# Shaping a minibinder against a response regulator receiver domain

The target is a protein from Paracoccaceae that contains a response regulator receiver domain, and the sequence used here may cover just one domain of it. Receiver domains typically act as phosphorylation-controlled switches in bacterial signalling.

Target sequence: MGTLLEFSTKKVGIMHGVEPTSDMVSALICAQDGFYRTALESILKDRLYFQHIASVETLDQAVDHIAGADGRVNLALFDLDTRGLNNRNAIQALREGFPSMLVVLIASSQSRQAMVGALEAGAHGFLNRDLGVSGFVEALHQIARGQIYVPPYLAYPDT

Starting binder, 65 residues in two helices: SNMTLEELIDRWYYLLEVQKRLVGLLVEAHKAGDEERAREVYDQLQEAKAETARVYAEIMRKKRQ

Modelled complex:
């Protein structure tokens, strides 16, 4: 039996907000640590070739920038140490308000509870700050192609 | 089989939806404390991601002619 989901295959693609050939041009970084923001800007510019990179310190500033850009922000990176970002409702609201924007969370810990919360909120990835430049670039390439990045620590916490 | 570009794009969207469902199952397994299930679902997610990547590469190849 066909389902309603099957009848909406093209609409499901639109609801994903990702196209196979979509270019990643504009990014937003939300993090309180100035050195970390600078490092992320360099990675996005030099390794991922983003043309427009905005950096802000707070969630309120990030929301204002994203709303003002009117859908032009392709990728938003949020450091979970940012004040106000421990609220999964904020991530859900961003995903609902800007469905074509990729949302990636960054954390300094490997908390499985935090990873679960981010995934439930609809984040496209959860990256540990210790992943390294090459790992970060590789994860963002997957995400840019519509995939969801889940750290192996969620399933394989010990090895 | 030699899929058309449109069929490949439909397949790619389908695989992305499969990934979303597997992530949901992974979350549920973690909440239930079912570590074996979590590993099984995570491995299935990695398989789906690999297939998604293969389909993506074929889409790019067909667009280049």
């Amino acid at each position: 039996m066909g389902t309603l989901l099957e009848f909406s295959t093209k609409k499901v693609g639109i609801m994903h907000g990702v196209e196979p050939t979509s270019d990643m041009v504009s990014a937003l970084i939300c993090a309180q640590d100035g050195f970390y923001r600078t490092a992320l800007e360099s990675i996005l510019k030099d390794r991922l070739y983003f043309q427009h990179i905005a950096s802000v310190e707070t969630l309120d500033q990030a929301v204002d920038h994203i709303a003002g850009a009117d859908g032009r922000v392709n990728l938003a990176l949020f450091d979970l140490d940012t004040r106000g970002l421990n609220n999964r409702n904020a991530i859900q609201a961003l995903r609902e308000g800007f469905p074509s924007m990729l949302v990636v969370l960054i954390a300094s810990s490997q908390s499985r509870q935090a990873m679960v919360g981010a995934l439930e909120a609809g984040a496209h990835g959860f990256l540990n700050r210790d992943l390294g430049v090459s790992g970060f670039v590789e994860a963002l390439h997957q995400i840019a192609r519509g995939q969801i990045y889940v750290p192996p620590y969620l399933a394989y916490p010990d090895t | 089989s030699n899929m058309t570009l449109e069929e490949l794009i439909d397949r790619w969207y389908y695989l992305l939806e499969v990934q979303k469902r597997l992530v949901g199952l992974l979350v549920e397994a973690h909440k239930a404390g079912d570590e074996e299930r979590a590993r099984e679902v995570y491995d299935q997610l990695q398989e789906a991601k690999a297939e998604t990547a293969r389909v993506y590469a074929e889409i790019m190849r067909k667009k280049r002619q």

The site on the target combines a loop running from V18 to T21, a helical face bearing R112, V116, L119 and E120, and a stretch from Q142 to Y156. Every structure and outcome described here comes from computational prediction, and none has been measured in an experiment.

Each variant changes one or two binder residues and is compared with the reference, the best design up to that point. The starting binder is the first reference.

## Contacts along both helices

The first variant makes the change Y13E in helix 1, where the tyrosine hydrogen-bonds to the backbone of target V18. It is predicted to be harmless, and the reference stays. The glutamate only grazes target V12 and M15, and binder I9, W12 and Q19 each give up a contact. The tyrosine's hydrogen bond appears dispensable.

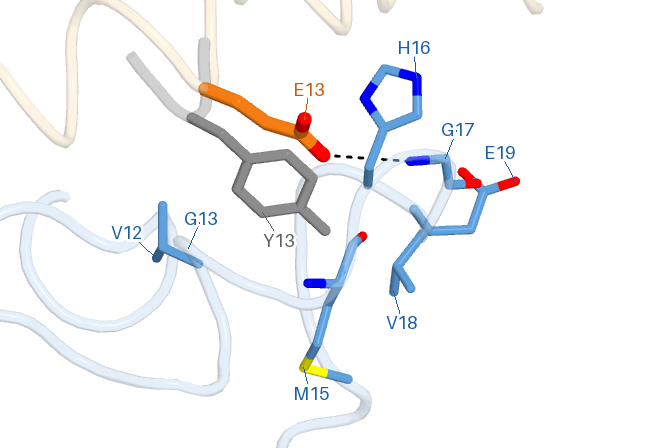
Y13E beside target V12, M15 and V18, with the old side chain in gray, the new one in orange and target residues in blue. Each close-up shows one of several predicted models, with close polar atoms joined by dashes; the text counts only contacts that most of the models share.

The next variant combines H30Y and M60E. H30 hydrogen-bonds to target R112 and lies against R112, V116 and L154, while M60 rests on target T21. The pair ranks better and becomes the reference. Y30 keeps the same neighbours without the hydrogen bond, E60 only brushes T21, and binder Y42 gains a hydrogen bond to the target's V150 backbone. A larger ring may cover this partly nonpolar patch better, although neither change is tested alone.

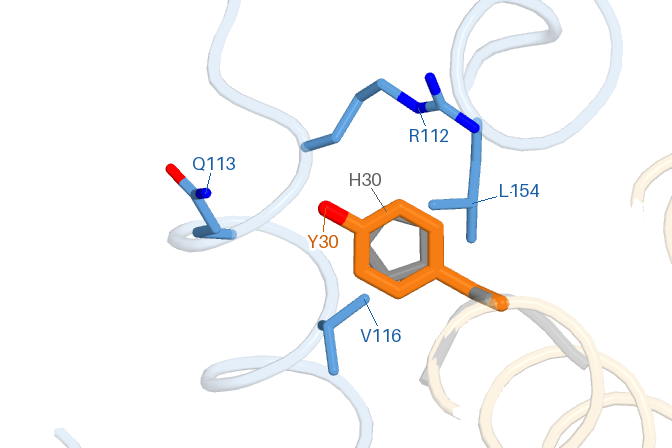
H30Y among target R112, Q113, V116 and L154.

Q19T and A53Y come together. Q19 touches target Q147 and hydrogen-bonds to the I148 backbone, while A53 hardly reaches Q147. The ranking is essentially unchanged, so neither is kept. The binder shifts its position, with T19 against target I148 and Y53 against R145, and binder K49 loses its hydrogen bonds to Q142 and I148. New packing may offset the lost polar contacts.

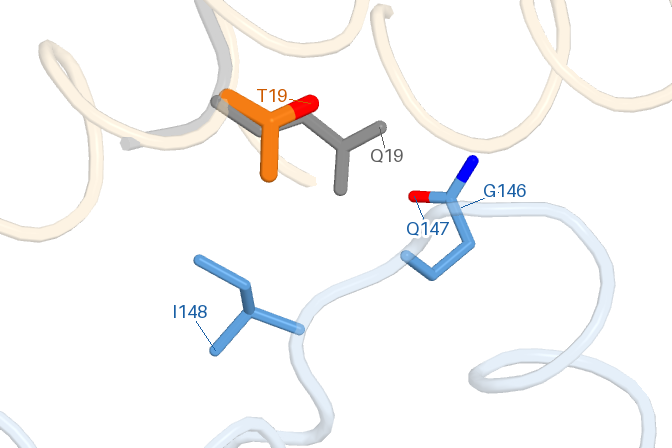
Q19T next to target G146, Q147 and I148.

Another variant pairs L26E with K31R. L26 sits against target L154, and K31 forms a salt bridge with target E120. This combination is predicted to be very harmful and is dropped. R31 preserves the bridge and E26 still meets L154, but binder Y42 loses its hold on target V150, and Y13 its bond to V18. The likelier culprit is the glutamate, since placing a charge against a leucine costs hydration without supplying a partner.

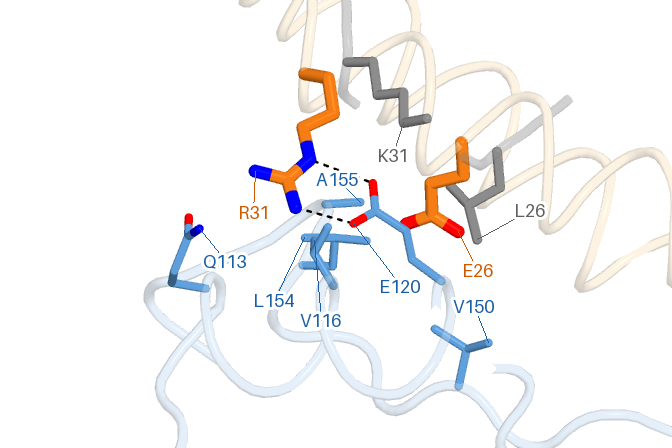
L26E and K31R with target V116, E120, V150 and L154.

In helix 2, R39V replaces an arginine lying across target A155 and Y156. The change is predicted to be harmless, leaving the reference in place. Valine still reaches Y156, and binder T52 moves from target Q147 to G146. Neither the length nor the charge of arginine seems necessary here.

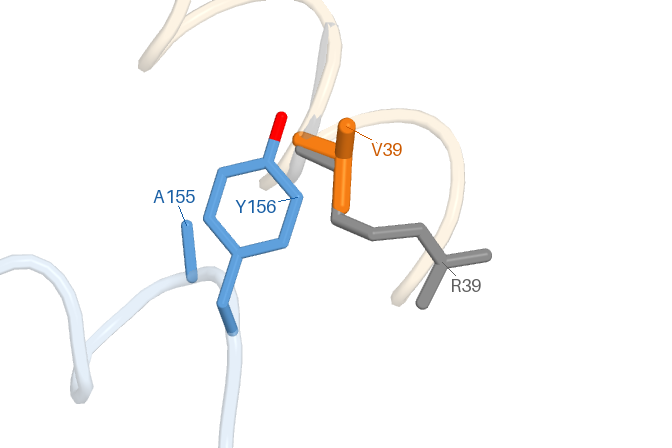
R39V beside target A155 and Y156.

K20Y and Y56H alter a lysine that skims target I148 and a tyrosine that contacts target P20 and R145. The variant ranks level with the reference and is set aside. Y20 settles against I148, while the smaller H56 keeps only R145. Binder Q19 and T52 lose contact with target Q147, T52 meets G146, and K49 loses its bond to Q142. Gains and losses may simply cancel.

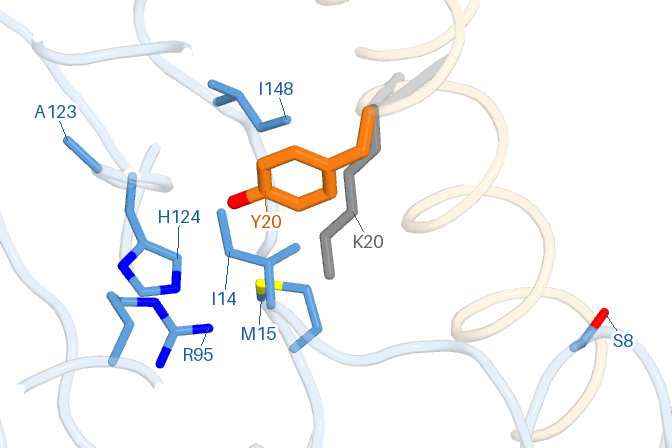
K20Y near target R95, A123, H124 and I148.

## Helix 1, from target P20 to I148

I9M changes an isoleucine resting on target P20, and K20R changes the lysine at the fringe of target I148. Together they are predicted to be helpful, and both pass into the new reference. M9 remains on P20. R20 lies against target G122 and I148 and hydrogen-bonds to the backbone of G122 and A123, while binder K49 again loses its bond to Q142. Arginine's guanidinium group suits backbone carbonyls, which may compensate for the nearby positive charge of target R95.

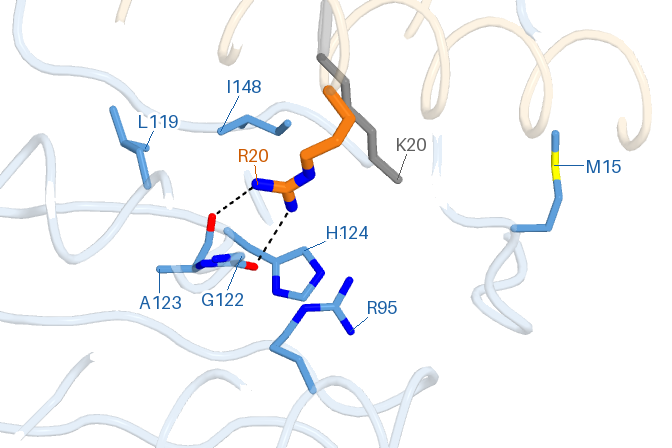
K20R with target R95, G122, A123 and I148.

M9I then puts isoleucine back in place of the methionine on target P20, with R20 retained. This ranks worse, so M9 stays. Isoleucine still touches P20, but binder W12 loses its contact with target G146 and its hydrogen bond to the R145 backbone. Binder Q19 trades its bond to G146 for one to Q147. This variant isolates a contribution from methionine, whose flexible, unbranched chain may let the helix sit better against the target.

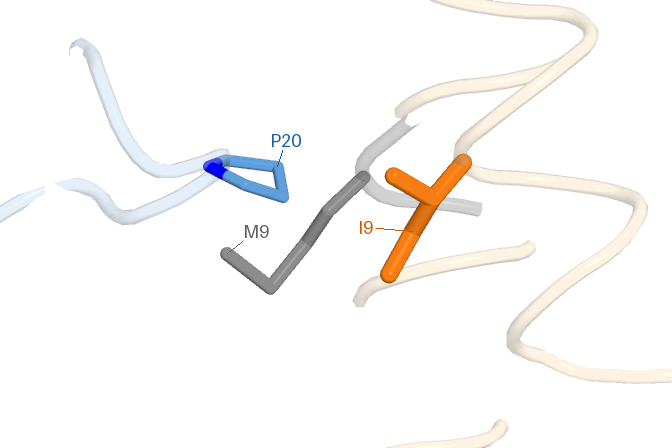
M9I beside target P20.

L16K replaces a leucine that lies against target G146. The variant ranks better and takes over as the reference. Lysine touches the same glycine and nothing else changes, so the contacts do not explain the gain. Possibly its hydrocarbon stem preserves the packing while its charged tip suits the surrounding water.

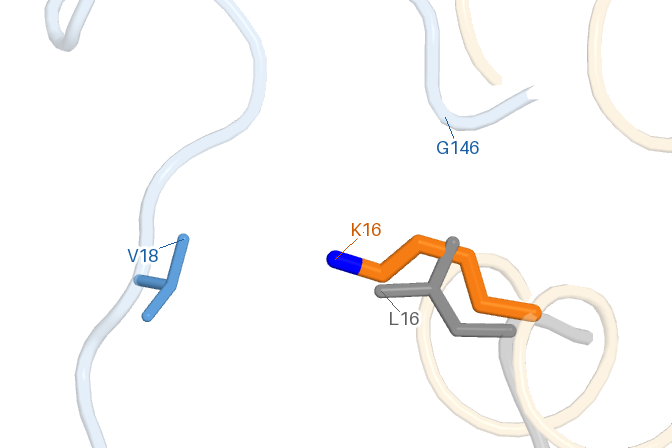
L16K near target V18 and G146.

V23F enlarges a valine nestled between target L119 and I148. It is predicted to be strongly harmful, and valine is retained. The ring reaches target V150 and L154 as well, but binder R20 loses contact with I148, V27 with L119, and Y42 loses its hydrogen bond to V150. The space probably fits a small side chain, so a large one gains contacts by displacing its neighbours.

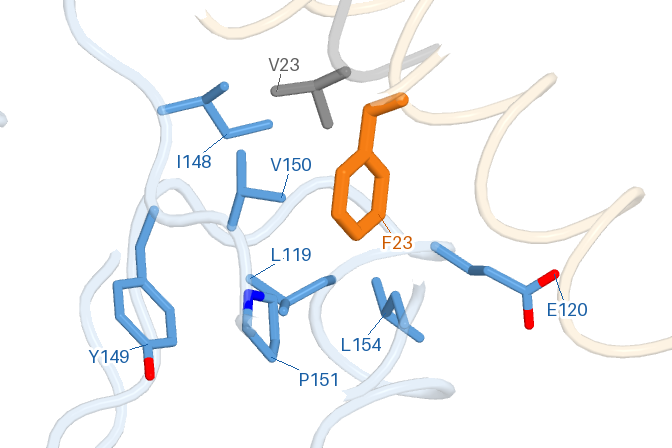
V23F among target L119, I148, V150 and L154.

## Helix 2 and the margins of the interface

E47Q removes the charge from a glutamate with no lasting target contact. The change is predicted to be harmless and is not adopted. Glutamine makes no lasting contact either, consistent with a position outside the interface.

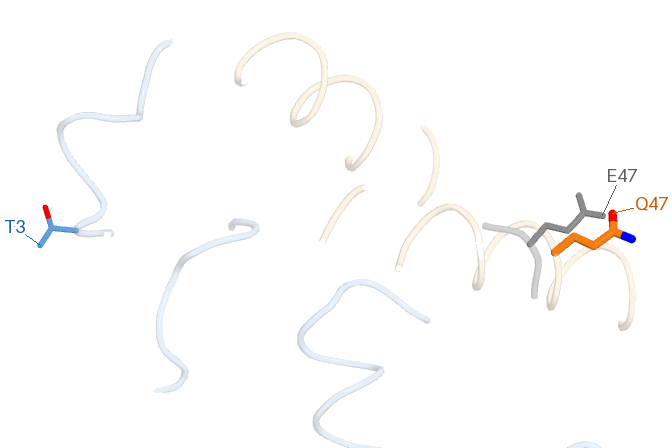
E47Q with target T3.

At T52W, the original threonine lies against target G146. The variant ranks far worse and is discarded. Tryptophan contacts target R145 and Q147, while binder W12 loses E19, G146 and its hydrogen bond to the R145 backbone. Binder E35 and K49 gain polar contacts, to R112 and Q142, without rescuing the design. The bulky ring likely disturbs the loop surface that W12 occupies.

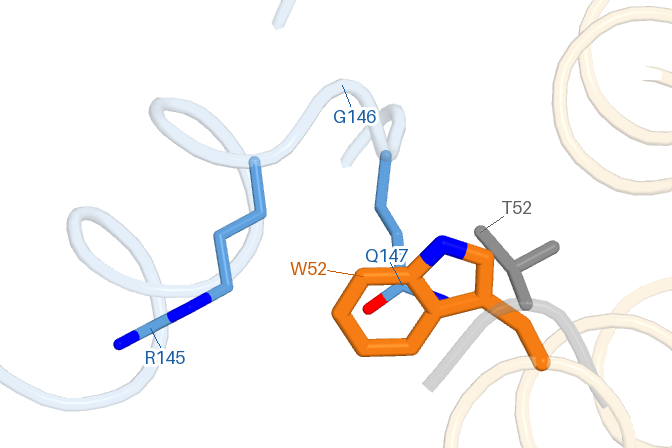
T52W against target R145, G146 and Q147.

L15M and L22V change helix 1 leucines that have no persistent contact with the target. They leave the ranking about where it was, and the reference stands. Neither new residue engages the target, although binder Y42 picks up target P151 and K49 bonds to Q142. Modest nonpolar exchanges seem tolerated at these positions.

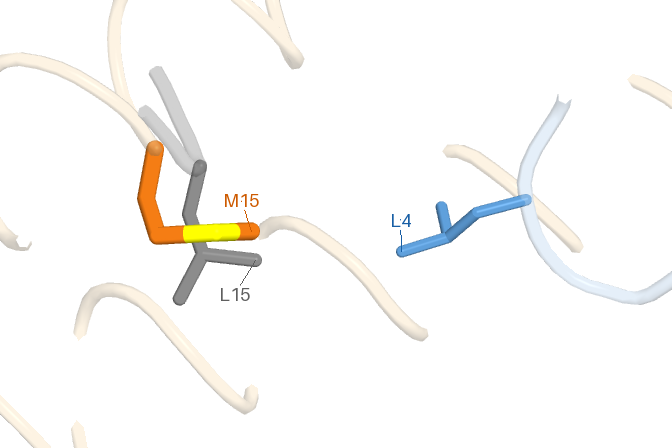
L15M with target L4.

Y30M and K63H act at opposite ends of the site. Y30 covers target R112, V116 and L154, while K63 forms a salt bridge with target E19 and a hydrogen bond with T21. The pair is predicted to be harmful and is not kept. M30 retains the tyrosine's neighbours, H63 merely rests on T21, and binder Y42 loses its bond to target V150. New contacts from binder K31 and E35 do not compensate. Losing the ring, the lysine's polar interactions or both could be responsible.

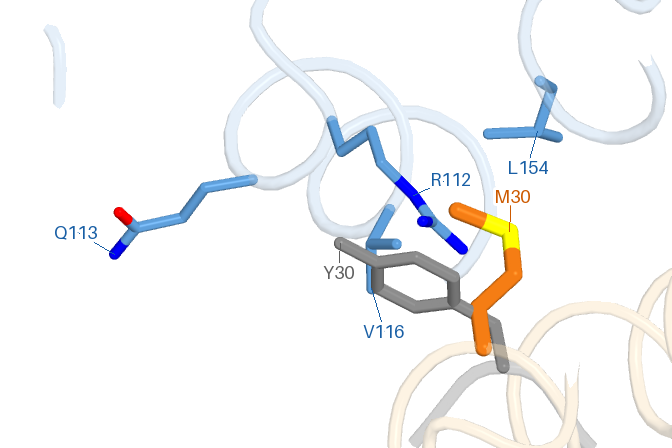
Y30M among target R112, Q113, V116 and L154.

## The loops around target T21 and V150

E60R reverses the charge of a glutamate that touches target T21 in the current reference. It ranks about the same, so E60 remains. Arginine makes only glancing contact with T21, suggesting that charge matters little at this edge.

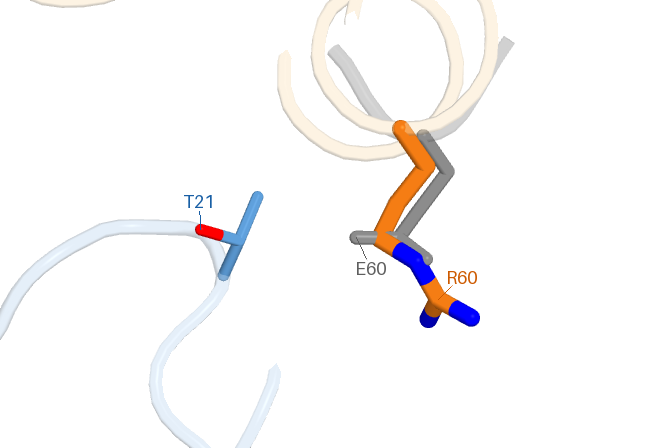
E60R beside target T21.

Y42A and K49Y change two well-connected residues of helix 2. Y42 hydrogen-bonds to the target's V150 backbone and lies against V150, P152, A155 and Y156. K49 runs along target Q147 and hydrogen-bonds to it and to the I148 backbone. This variant ranks far worse and is rejected. A42 reaches only A155 and Y156, and binder L45 loses V150. Y49 contacts Q147 and I148, keeping the bond to I148 but not the one to Q147. Removal of the large ring at 42 is the more plausible cause, though the two effects cannot be separated.

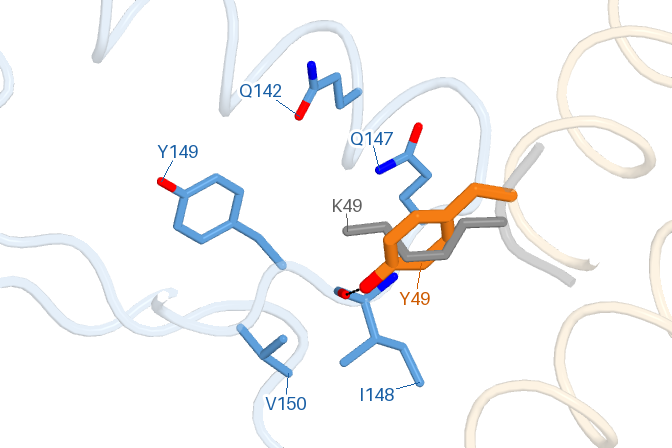
K49Y alongside target Q142, Q147, I148 and V150.

E60N shortens and neutralizes the glutamate next to target T21. The prediction is that it is harmless, and the reference is unchanged. Asparagine just grazes target P20, and binder K63 loses its hydrogen bond to T21, which suggests that this bond is not essential.

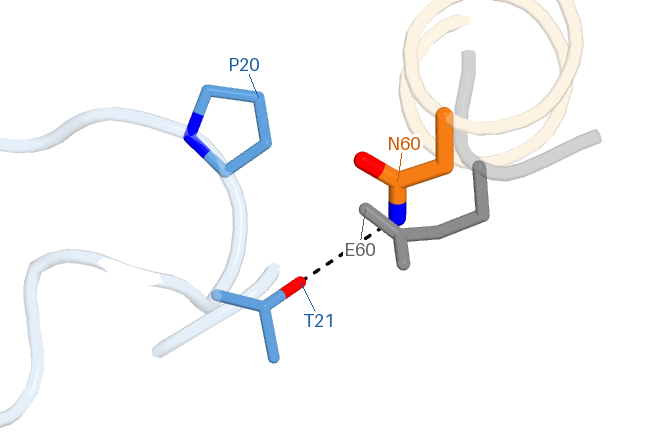
E60N near target P20 and T21.

A38G accompanies E60Q, altering an alanine that scarcely meets target A155 and the glutamate on T21. The variant ranks alongside the reference without replacing it. Both positions keep their contacts. Binder E35 gains a salt bridge with target R112, while W12 loses E19 and V27 loses L119. Both changed positions seem peripheral enough to absorb small differences.

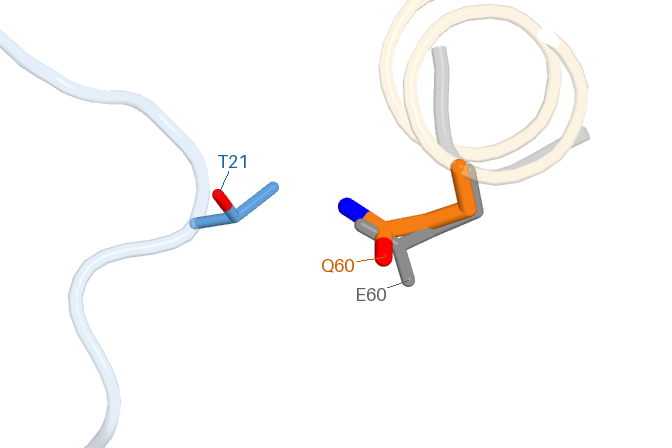
E60Q beside target T21.

D10K reverses the charge of a helix 1 aspartate that has no regular partner on the target. It is predicted to be harmless and is not carried forward. Lysine reaches target I14, while binder W12 loses contact with E19. The added contact at the margin apparently brings no net benefit.

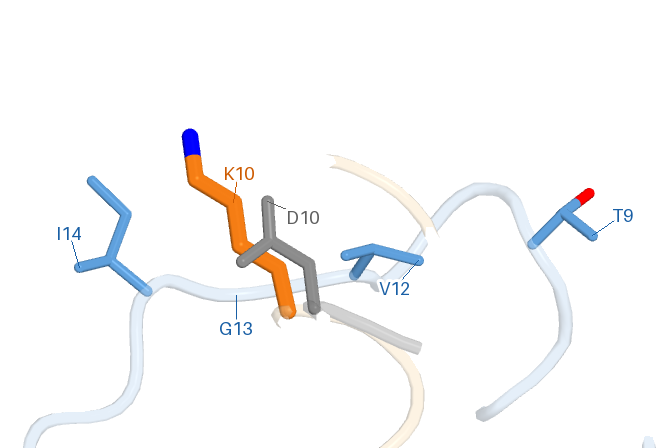
D10K near target T9, V12, G13 and I14.

## What this target asks of a binder

The best design overall is the variant that introduces L16K. It carries I9M, L16K, K20R, H30Y and M60E, ranks far better than the starting binder, and has a confidently predicted interface.

Its sequence: SNMTLEELMDRWYYLKEVQRRLVGLLVEAYKAGDEERAREVYDQLQEAKAETARVYAEIERKKRQ

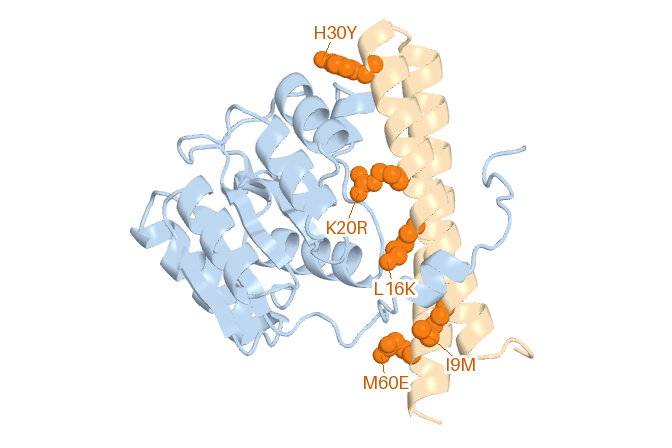
The whole final complex, with the target in pale blue, the binder in pale orange and side chains that differ from the start as orange spheres.

The predictions favor a closely fitted nonpolar centre. Binder V23, L26 and V27 cover target L119, I148 and L154, with a small side chain preferred at 23. Tyrosines flank this centre: Y30 on the target's R112 and V116 helix, and Y42 along V150 to Y156. Each is supported only by variants with paired changes.

Around the centre, the favored design bonds to exposed target backbone, using W12 at R145, Q19 at G146 and I148, R20 at G122 and A123, Y42 at V150, and K49 at Q147 and I148. Binder K31 and K63 supply positive charges for target E120 and E19. Single changes support methionine over isoleucine at binder position 9, lysine over leucine at 16, and threonine over tryptophan at 52. Positions 10, 13, 39, 47 and 60 accept the replacements tried singly, with little predicted effect.

The predictions argue most clearly against large aromatic residues at 23 and 52, where added contacts come at the expense of established ones. With less certainty about the individual cause, they also argue against a negative charge at 26 and against stripping the ring from 42.